Shaping a nanobody against an actinomycete HNH protein

This site mixes water-avoiding side chains with charged ones, spread over strands, helices and loops. A binder has to cover the greasy surface without burying a charge or a backbone polar group that has no partner. The target is an HNH endonuclease signature motif containing protein from Actinomycetes, possibly just one domain of it.

Target sequence: MAKTQLQRKQGLKPGGPIKPKPPTEMQREDREAFEAGKRAIWARAGGYCEFMEEKETRYLVSDAGDRFPVFGFVRCRNEPNDAHHIIRQSQGHDHAPENLLAVCRYHHQWIHDNIAEARKLGYLSSAKRGDL

The starting binder is a nanobody of 121 residues: EVQLVESGGGTVQPGGSLRLSCEVSGTNFFVFVMGWDRQAPGKQRELVATITLFGRTNYADSVKGRFAISRDKDKNTVYLEMNNLKPEDTAVYYCDVQYRRVGSPDVDESWGQGTQVTVSS

In silico complex, binder last:
């Protein structure tokens, strides 16, 4: 932080509120790419969280008329709040819609709390683009 | 493109056993549910057994205690161990999978070509 006043030498006493630095061109391009990715996945999501929940999804009916539930996965009905990176942002800045999920706050937290399960679902990965 | 390869069908005597397998191959997809349906001549297609990604199983009442479904945790392969087979188990058995393609929030479903199981003396 650059010293902005005569209260003390810089590093000994913080000055007044610190204003954010303007973004670098690389940071601006990254932000724009992320915003474009978010717009794409919000359109794809159609107003609902993209998380798939395990539930009974349909029935089969035998010749005898018995109904047998079939478990499957259905979309969460909550409004999406967060854009989640499948390959974590710390591992790269891949903002392609294929690497993003529009999720509600609950399921975004669930993914971070349930790493092994999230990997099985395809919602979290350590695979890198360059590995392809 | 998702492809299913079924195997393990055949002809056995009543009381016999068979093991069906189905391998789901391809790229850029995640399998959520694997299972088996069957259809005997002149009858409606019916669920036999399913197993979800998280290991939840379901069985038709007619096969409970005799059939066991399992999956390979590292591959998209499902197995059906069929024990104490009865003539009424004679049918074409279809592998049935539910999956999601990378980049899509939607679930798709695919069936195999079927494998014949015949139980007769």
């Amino acid at each position: 932080m650059a010293k902005t006043q005569l209260q003390r030498k810089q590093g000994l006493k913080p000055g007044g509120p610190i204003k954010p630095k303007p973004p670098t061109e690389m940071q601006r391009e990254d932000r724009e790419a992320f915003e474009a990715g978010k717009r794409a996945i919000w359109a794809r999501a159609g107003g609902y969280c993209e998380f798939m929940e395990e539930k009974e999804t349909r029935y089969l009916v035998s010749d005898a008329g018995d109904r047998f539930p079939v478990f499957g996965f259905v979309r969460c009905r909550n409004e999406p709040n967060d854009a989640h990176h499948i390959i974590r942002q710390s591992q790269g800045h891949d903002h392609a819609p294929e690497n993003l999920l529009a999720v509600c706050r609950y399921h975004h937290q669930w993914i971070h709390d349930n790493i092994a399960e999230a990997r099985k679902l395809g919602y979290l990965s350590s695979a890198k683009r360059g590995d392809l | 493109e998702v492809q299913l390869v079924e195997s393990g069908g055949g002809t056995v005597q009543p009381g016999g056993s068979l093991r069906l397998s189905c391998e789901v191959s391809g790229t850029n997809f995640f399998v959520f549910v694997m299972g088996w349906d069957r259809q005997a001549p002149g009858k409606q297609r019916e669920l036999v057994a399913t197993i979800t990604l998280f290991g939840r199983t379901n069985y038709a009442d007619s096969v409970k205690g005799r059939f066991a479904i399992s999956r390979d945790k590292d591959k998209n392969t499902v197995y059906l161990e069929m024990n104490n087979l009865k003539p009424e188990d004679t049918a074409v058995y279809y592998c049935d999978v539910q999956y999601r393609r990378v980049g899509s929030p939607d679930v798709d479903e695919s069936w195999g070509q079927g494998t014949q199981v015949t139980v007769s003396s």

Every structure and binding effect described here is computed, not measured. Numbering runs sequentially along each chain and follows no antibody scheme. Each trial mutates the template, meaning the best design so far.

Binder R56, in CDR2, forms a salt bridge with target E54 and rests on target F71. Which is predicted to bind more strongly, R56F or the template?

Result: The template. The variant has no reliably modelled pose. Phenylalanine could plausibly meet the aromatic neighbor, but it cannot replace the charge pairing.

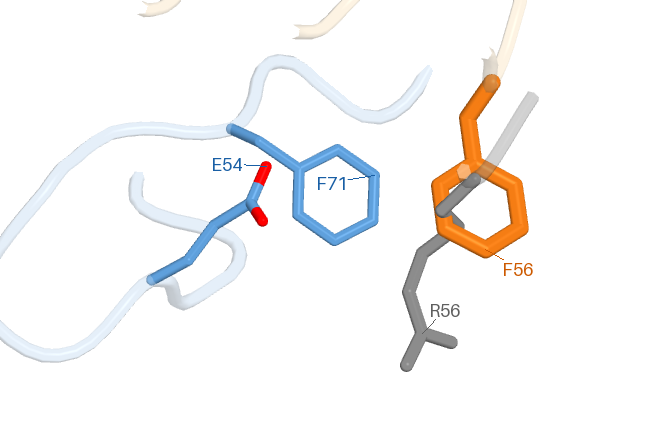
R56F beside target E54 and F71, with the old side chain gray, the new one orange and target residues blue. Throughout, dashed lines are the polar contacts of just the one model drawn; the text counts only contacts that most of the models share.

R56Q puts a neutral polar group at that same contact with target E54 and F71. Does it leave the target more firmly bound?

Result: No, far less firmly in the prediction, with no dependable pose. Both replacements remove the positive charge, which suggests that the salt bridge matters.

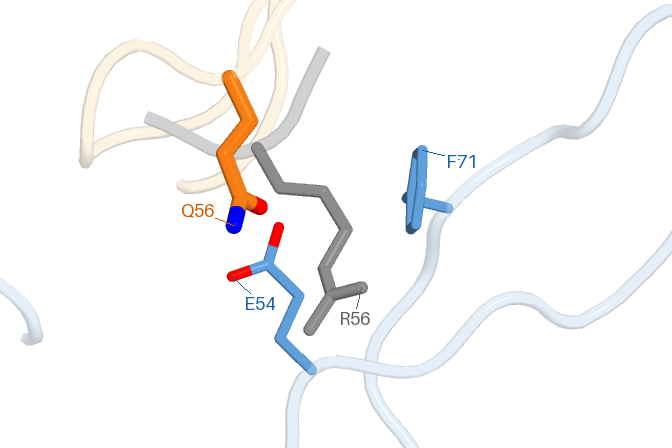
R56Q with target E54 and F71.

Binder L53, in CDR2, lies against target K120 and L121 on a helix. What is the expected effect of L53V?

Result: It is expected to enhance binding, and the variant becomes the template. Valine keeps target K120 and trades L121 for F73. The shorter, branched side chain may fit better between helix and strand.

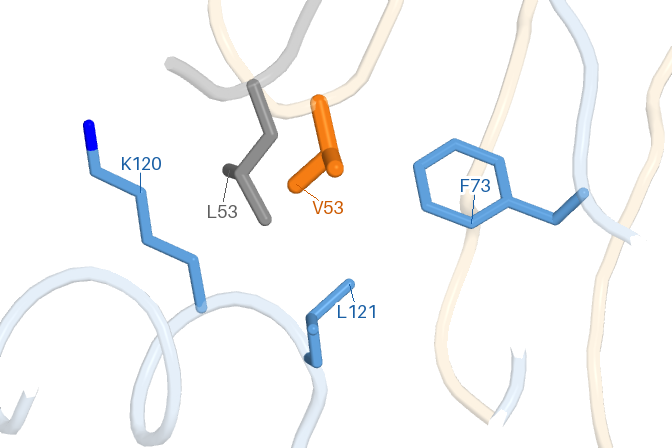
L53V with target F73, K120 and L121.

Binder D106, in CDR3, makes a salt bridge with target R75. How does D106T rank against the template?

Result: They look equivalent in predicted binding, so aspartate stays. Threonine makes no lasting target contact. This salt bridge may add little, as is common for charge pairs exposed to water.

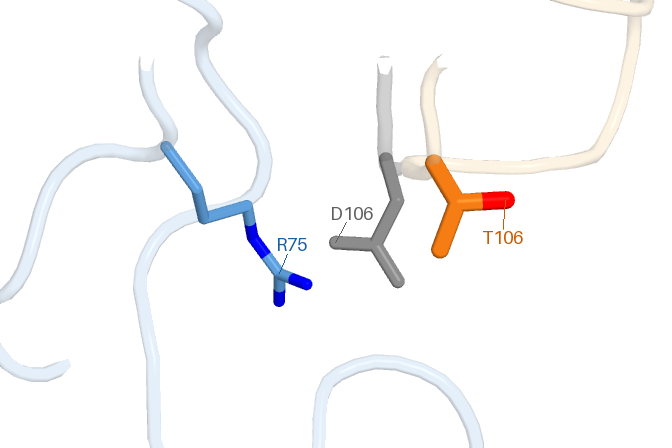
D106T with target R75.

Binder F30, in CDR1, covers target L121 and G122. Would F30V hold the target more firmly?

Result: No, about as firmly by prediction, and the template is unchanged. Valine reaches the same residues, so the ring seems dispensable. Elsewhere, binder N58 loses its hydrogen bond to the backbone of target P69, and binder R100 loses contact with target Y123.

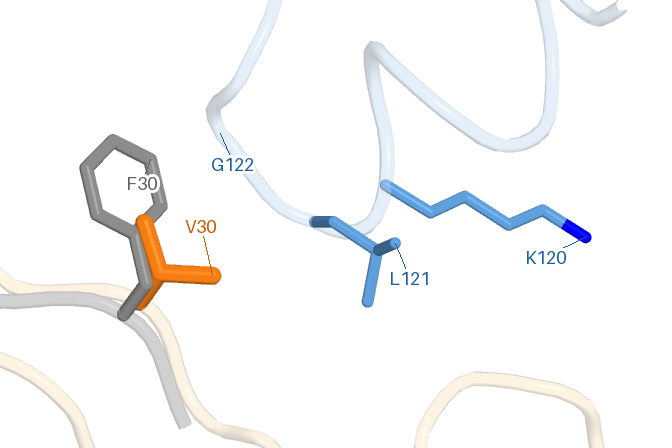
F30V with target K120, L121 and G122.

Binder R100, in CDR3, hydrogen-bonds to the backbone of target L121 and leans on target Y123. What should R100Y do to binding?

Result: It is expected to diminish binding greatly, and no trustworthy pose emerges. A rigid tyrosine ring probably cannot reproduce the way flexible arginine offers hydrogen bonds to backbone oxygens.

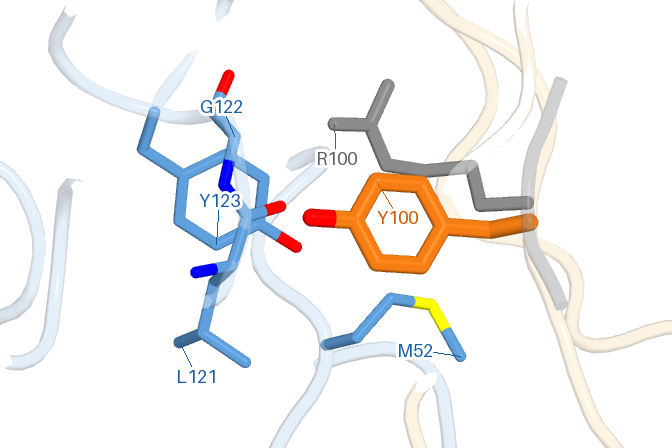
R100Y, laid onto the earlier design's pose, with target M52, L121, G122 and Y123.

Binder V33, in CDR1, sits against target F73 on a strand. Which binds more strongly, V33Y or the template?

Result: The template, by a wide predicted margin. The variant cannot be placed with confidence. Tyrosine is likely too bulky for the space that valine fills.

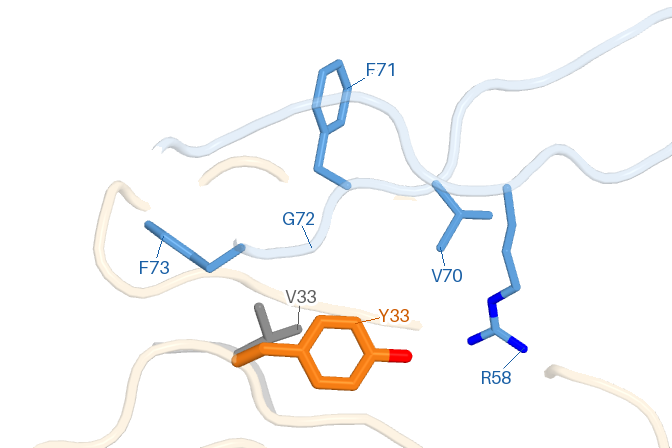
V33Y with target R58, V70, F71, G72 and F73.

Binder N28, in CDR1, only grazes target G130 and L132. Does N28V tighten the hold?

Result: No, the computed hold is weaker. Valine finds no steady partner. Binder T52 loses its hydrogen bond to target E54, and binder R100 lets go of target L121 and Y123, although binder F30, D61 and Q98 gain contacts with target K120, D63 and F73, respectively. The cost may be indirect, through a change in loop shape.

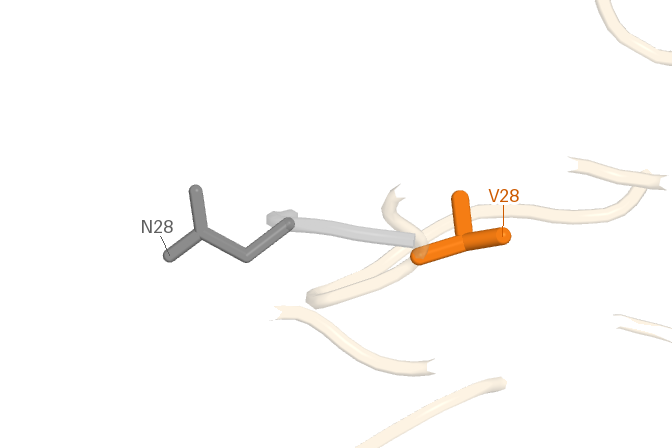
N28V, with the old binder laid onto the new pose and no target residue near enough to draw.

Binder F54, in CDR2, nestles among target E54, F73, E117, K120 and L121. What effect is expected from F54S?

Result: A large predicted loss of binding, with no credible pose. Small, polar serine presumably leaves bare the surface that the ring covers.

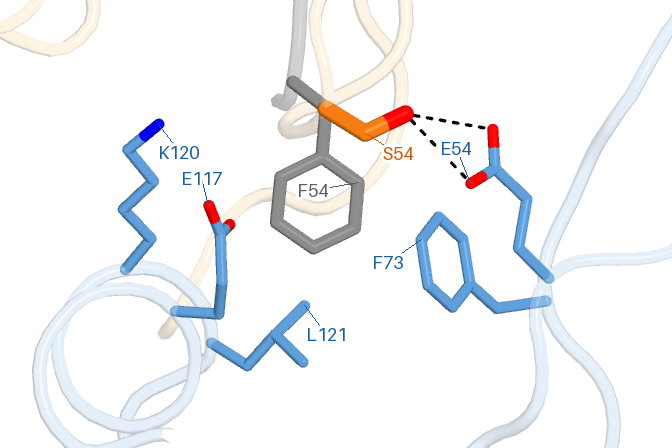
F54S with target E54, F73, E117, K120 and L121.

Binder T52, in CDR2, hydrogen-bonds to target E54. Between T52H and the template, which looks stronger?

Result: Neither in the prediction, so threonine stays. Histidine keeps the bond and presses against target E54, F71 and F73, while the binder framework gains contacts with target R58 and D63. However, binder F54, R56 and N58 lose contacts with target F73, F71 and P69, respectively, so gains and losses may cancel.

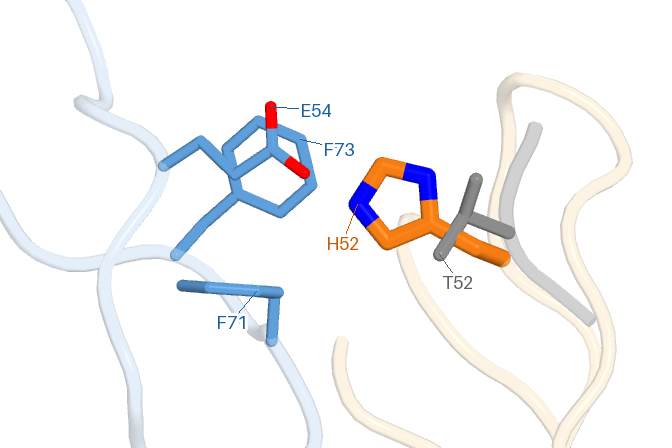
T52H with target E54, F71 and F73.

Binder V33 and V53 both touch target F73, and V53 also meets target K120. Is the target held more firmly with V33Q/V53A?

Result: No, it is predicted to be held far less firmly, and the pose is uncertain. Adding polarity and removing bulk may spoil the greasy contact around target F73, but neither mutation can be blamed alone.

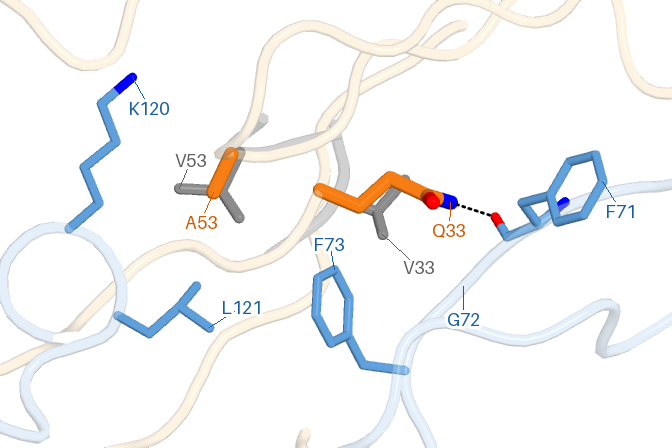
V33Q/V53A with target F71, G72, F73, K120 and L121.

Binder V107, in CDR3, contacts target M52 on a strand. How is V107I expected to affect binding?

Result: Predicted binding improves, and the mutation joins the template. Isoleucine still contacts target M52, and binder T52 now touches target F71. The extra carbon may fill space beside the methionine more snugly.

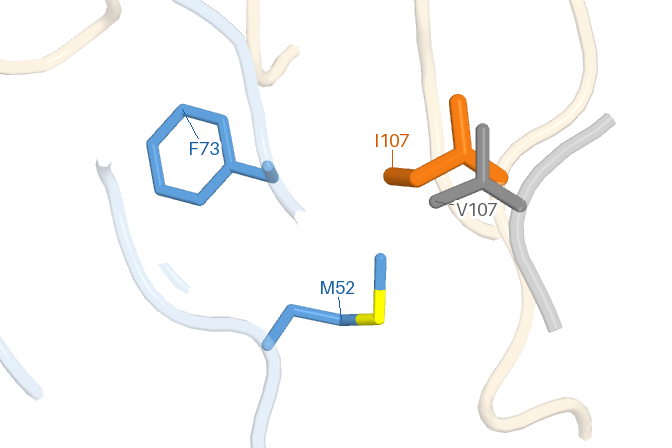
V107I with target M52 and F73.

Binder F30 now touches target L121, G122 and L132, while binder N58, in CDR2, hydrogen-bonds to the backbone of target P69. How does F30V/N58T rank against the template?

Result: The variant is predicted to be stronger, and both mutations carry forward. Valine retains target L121 and G122. Threonine keeps the backbone bond and adds contact with target V70, and binder K64 reaches target F68. Since F30V alone is neutral on an earlier template, threonine's methyl group may supply the gain, but N58T is not tested alone.

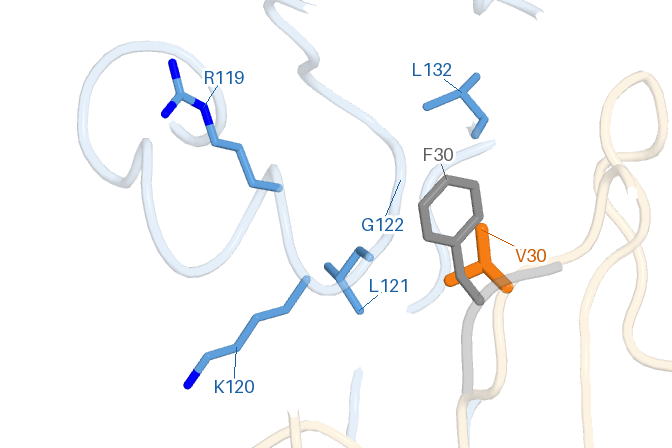
F30V with target R119, K120, L121, G122 and L132.

In CDR3, the backbone of binder G103 hydrogen-bonds to target R44, and binder P105 rests on target R44, E50 and R75. Does G103T/P105L give a firmer grip?

Result: No, the modelled grip is looser. Threonine touches target E98 without the bond to R44, while leucine keeps proline's partners and adds target A45. Binder R100 loses target G122 and Y123, and binder D106 loses its salt bridge. Glycine and proline may set this loop's shape, though their roles cannot be separated here.

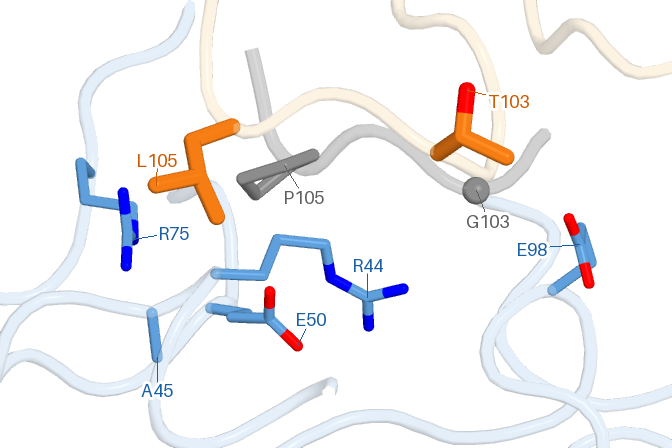
G103T/P105L with target R44, A45, E50, R75 and E98.

Binder T52 now lies against target E54 and F71, besides hydrogen-bonding to that glutamate. What is the expected effect of T52S?

Result: It is expected to diminish binding. Serine keeps the hydrogen bond but loses the packing. Given that histidine is tolerated earlier, this position seems to need some bulk as well as a hydrogen-bonding group.

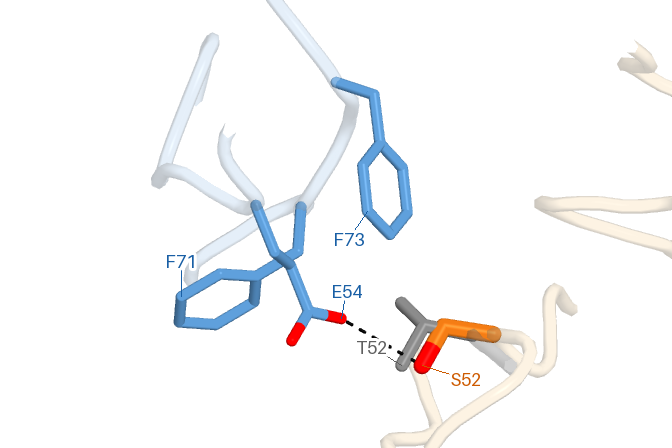
T52S with target E54, F71 and F73.

The best design overall carries F30V/L53V/N58T/V107I. It is predicted to bind far better than the start, through a confidently modelled interface.

Final sequence: EVQLVESGGGTVQPGGSLRLSCEVSGTNFVVFVMGWDRQAPGKQRELVATITVFGRTTYADSVKGRFAISRDKDKNTVYLEMNNLKPEDTAVYYCDVQYRRVGSPDIDESWGQGTQVTVSS

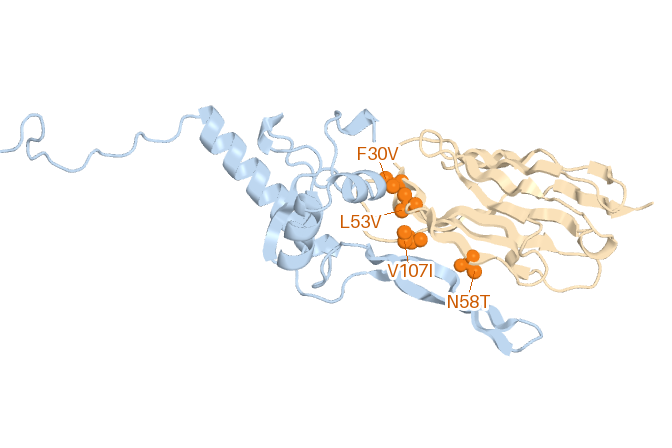
The whole final complex, with the target pale blue, the binder pale orange and side chains that differ from the start as orange spheres.

What does this target want from a binder? The predictions favor closely fitted nonpolar side chains over target M52, F73 and L121. In the binder, that means valines at 33 and 53, an aromatic ring at 54 and isoleucine at 107, alongside the untested F32. Valine suffices at 30. Around this core they favor binder R56 paired with target E54, binder R100 bonded to the backbone of target L121 and G122, and threonines at binder 52 and 58 that combine hydrogen bonding with packing.

The predictions argue against giving up either of those arginines, crowding binder position 33, shrinking 52 or 54 to serine, or making 33 polar while trimming 53. They also favor keeping binder N28 and the G103 and P105 pair, which may matter for loop shape.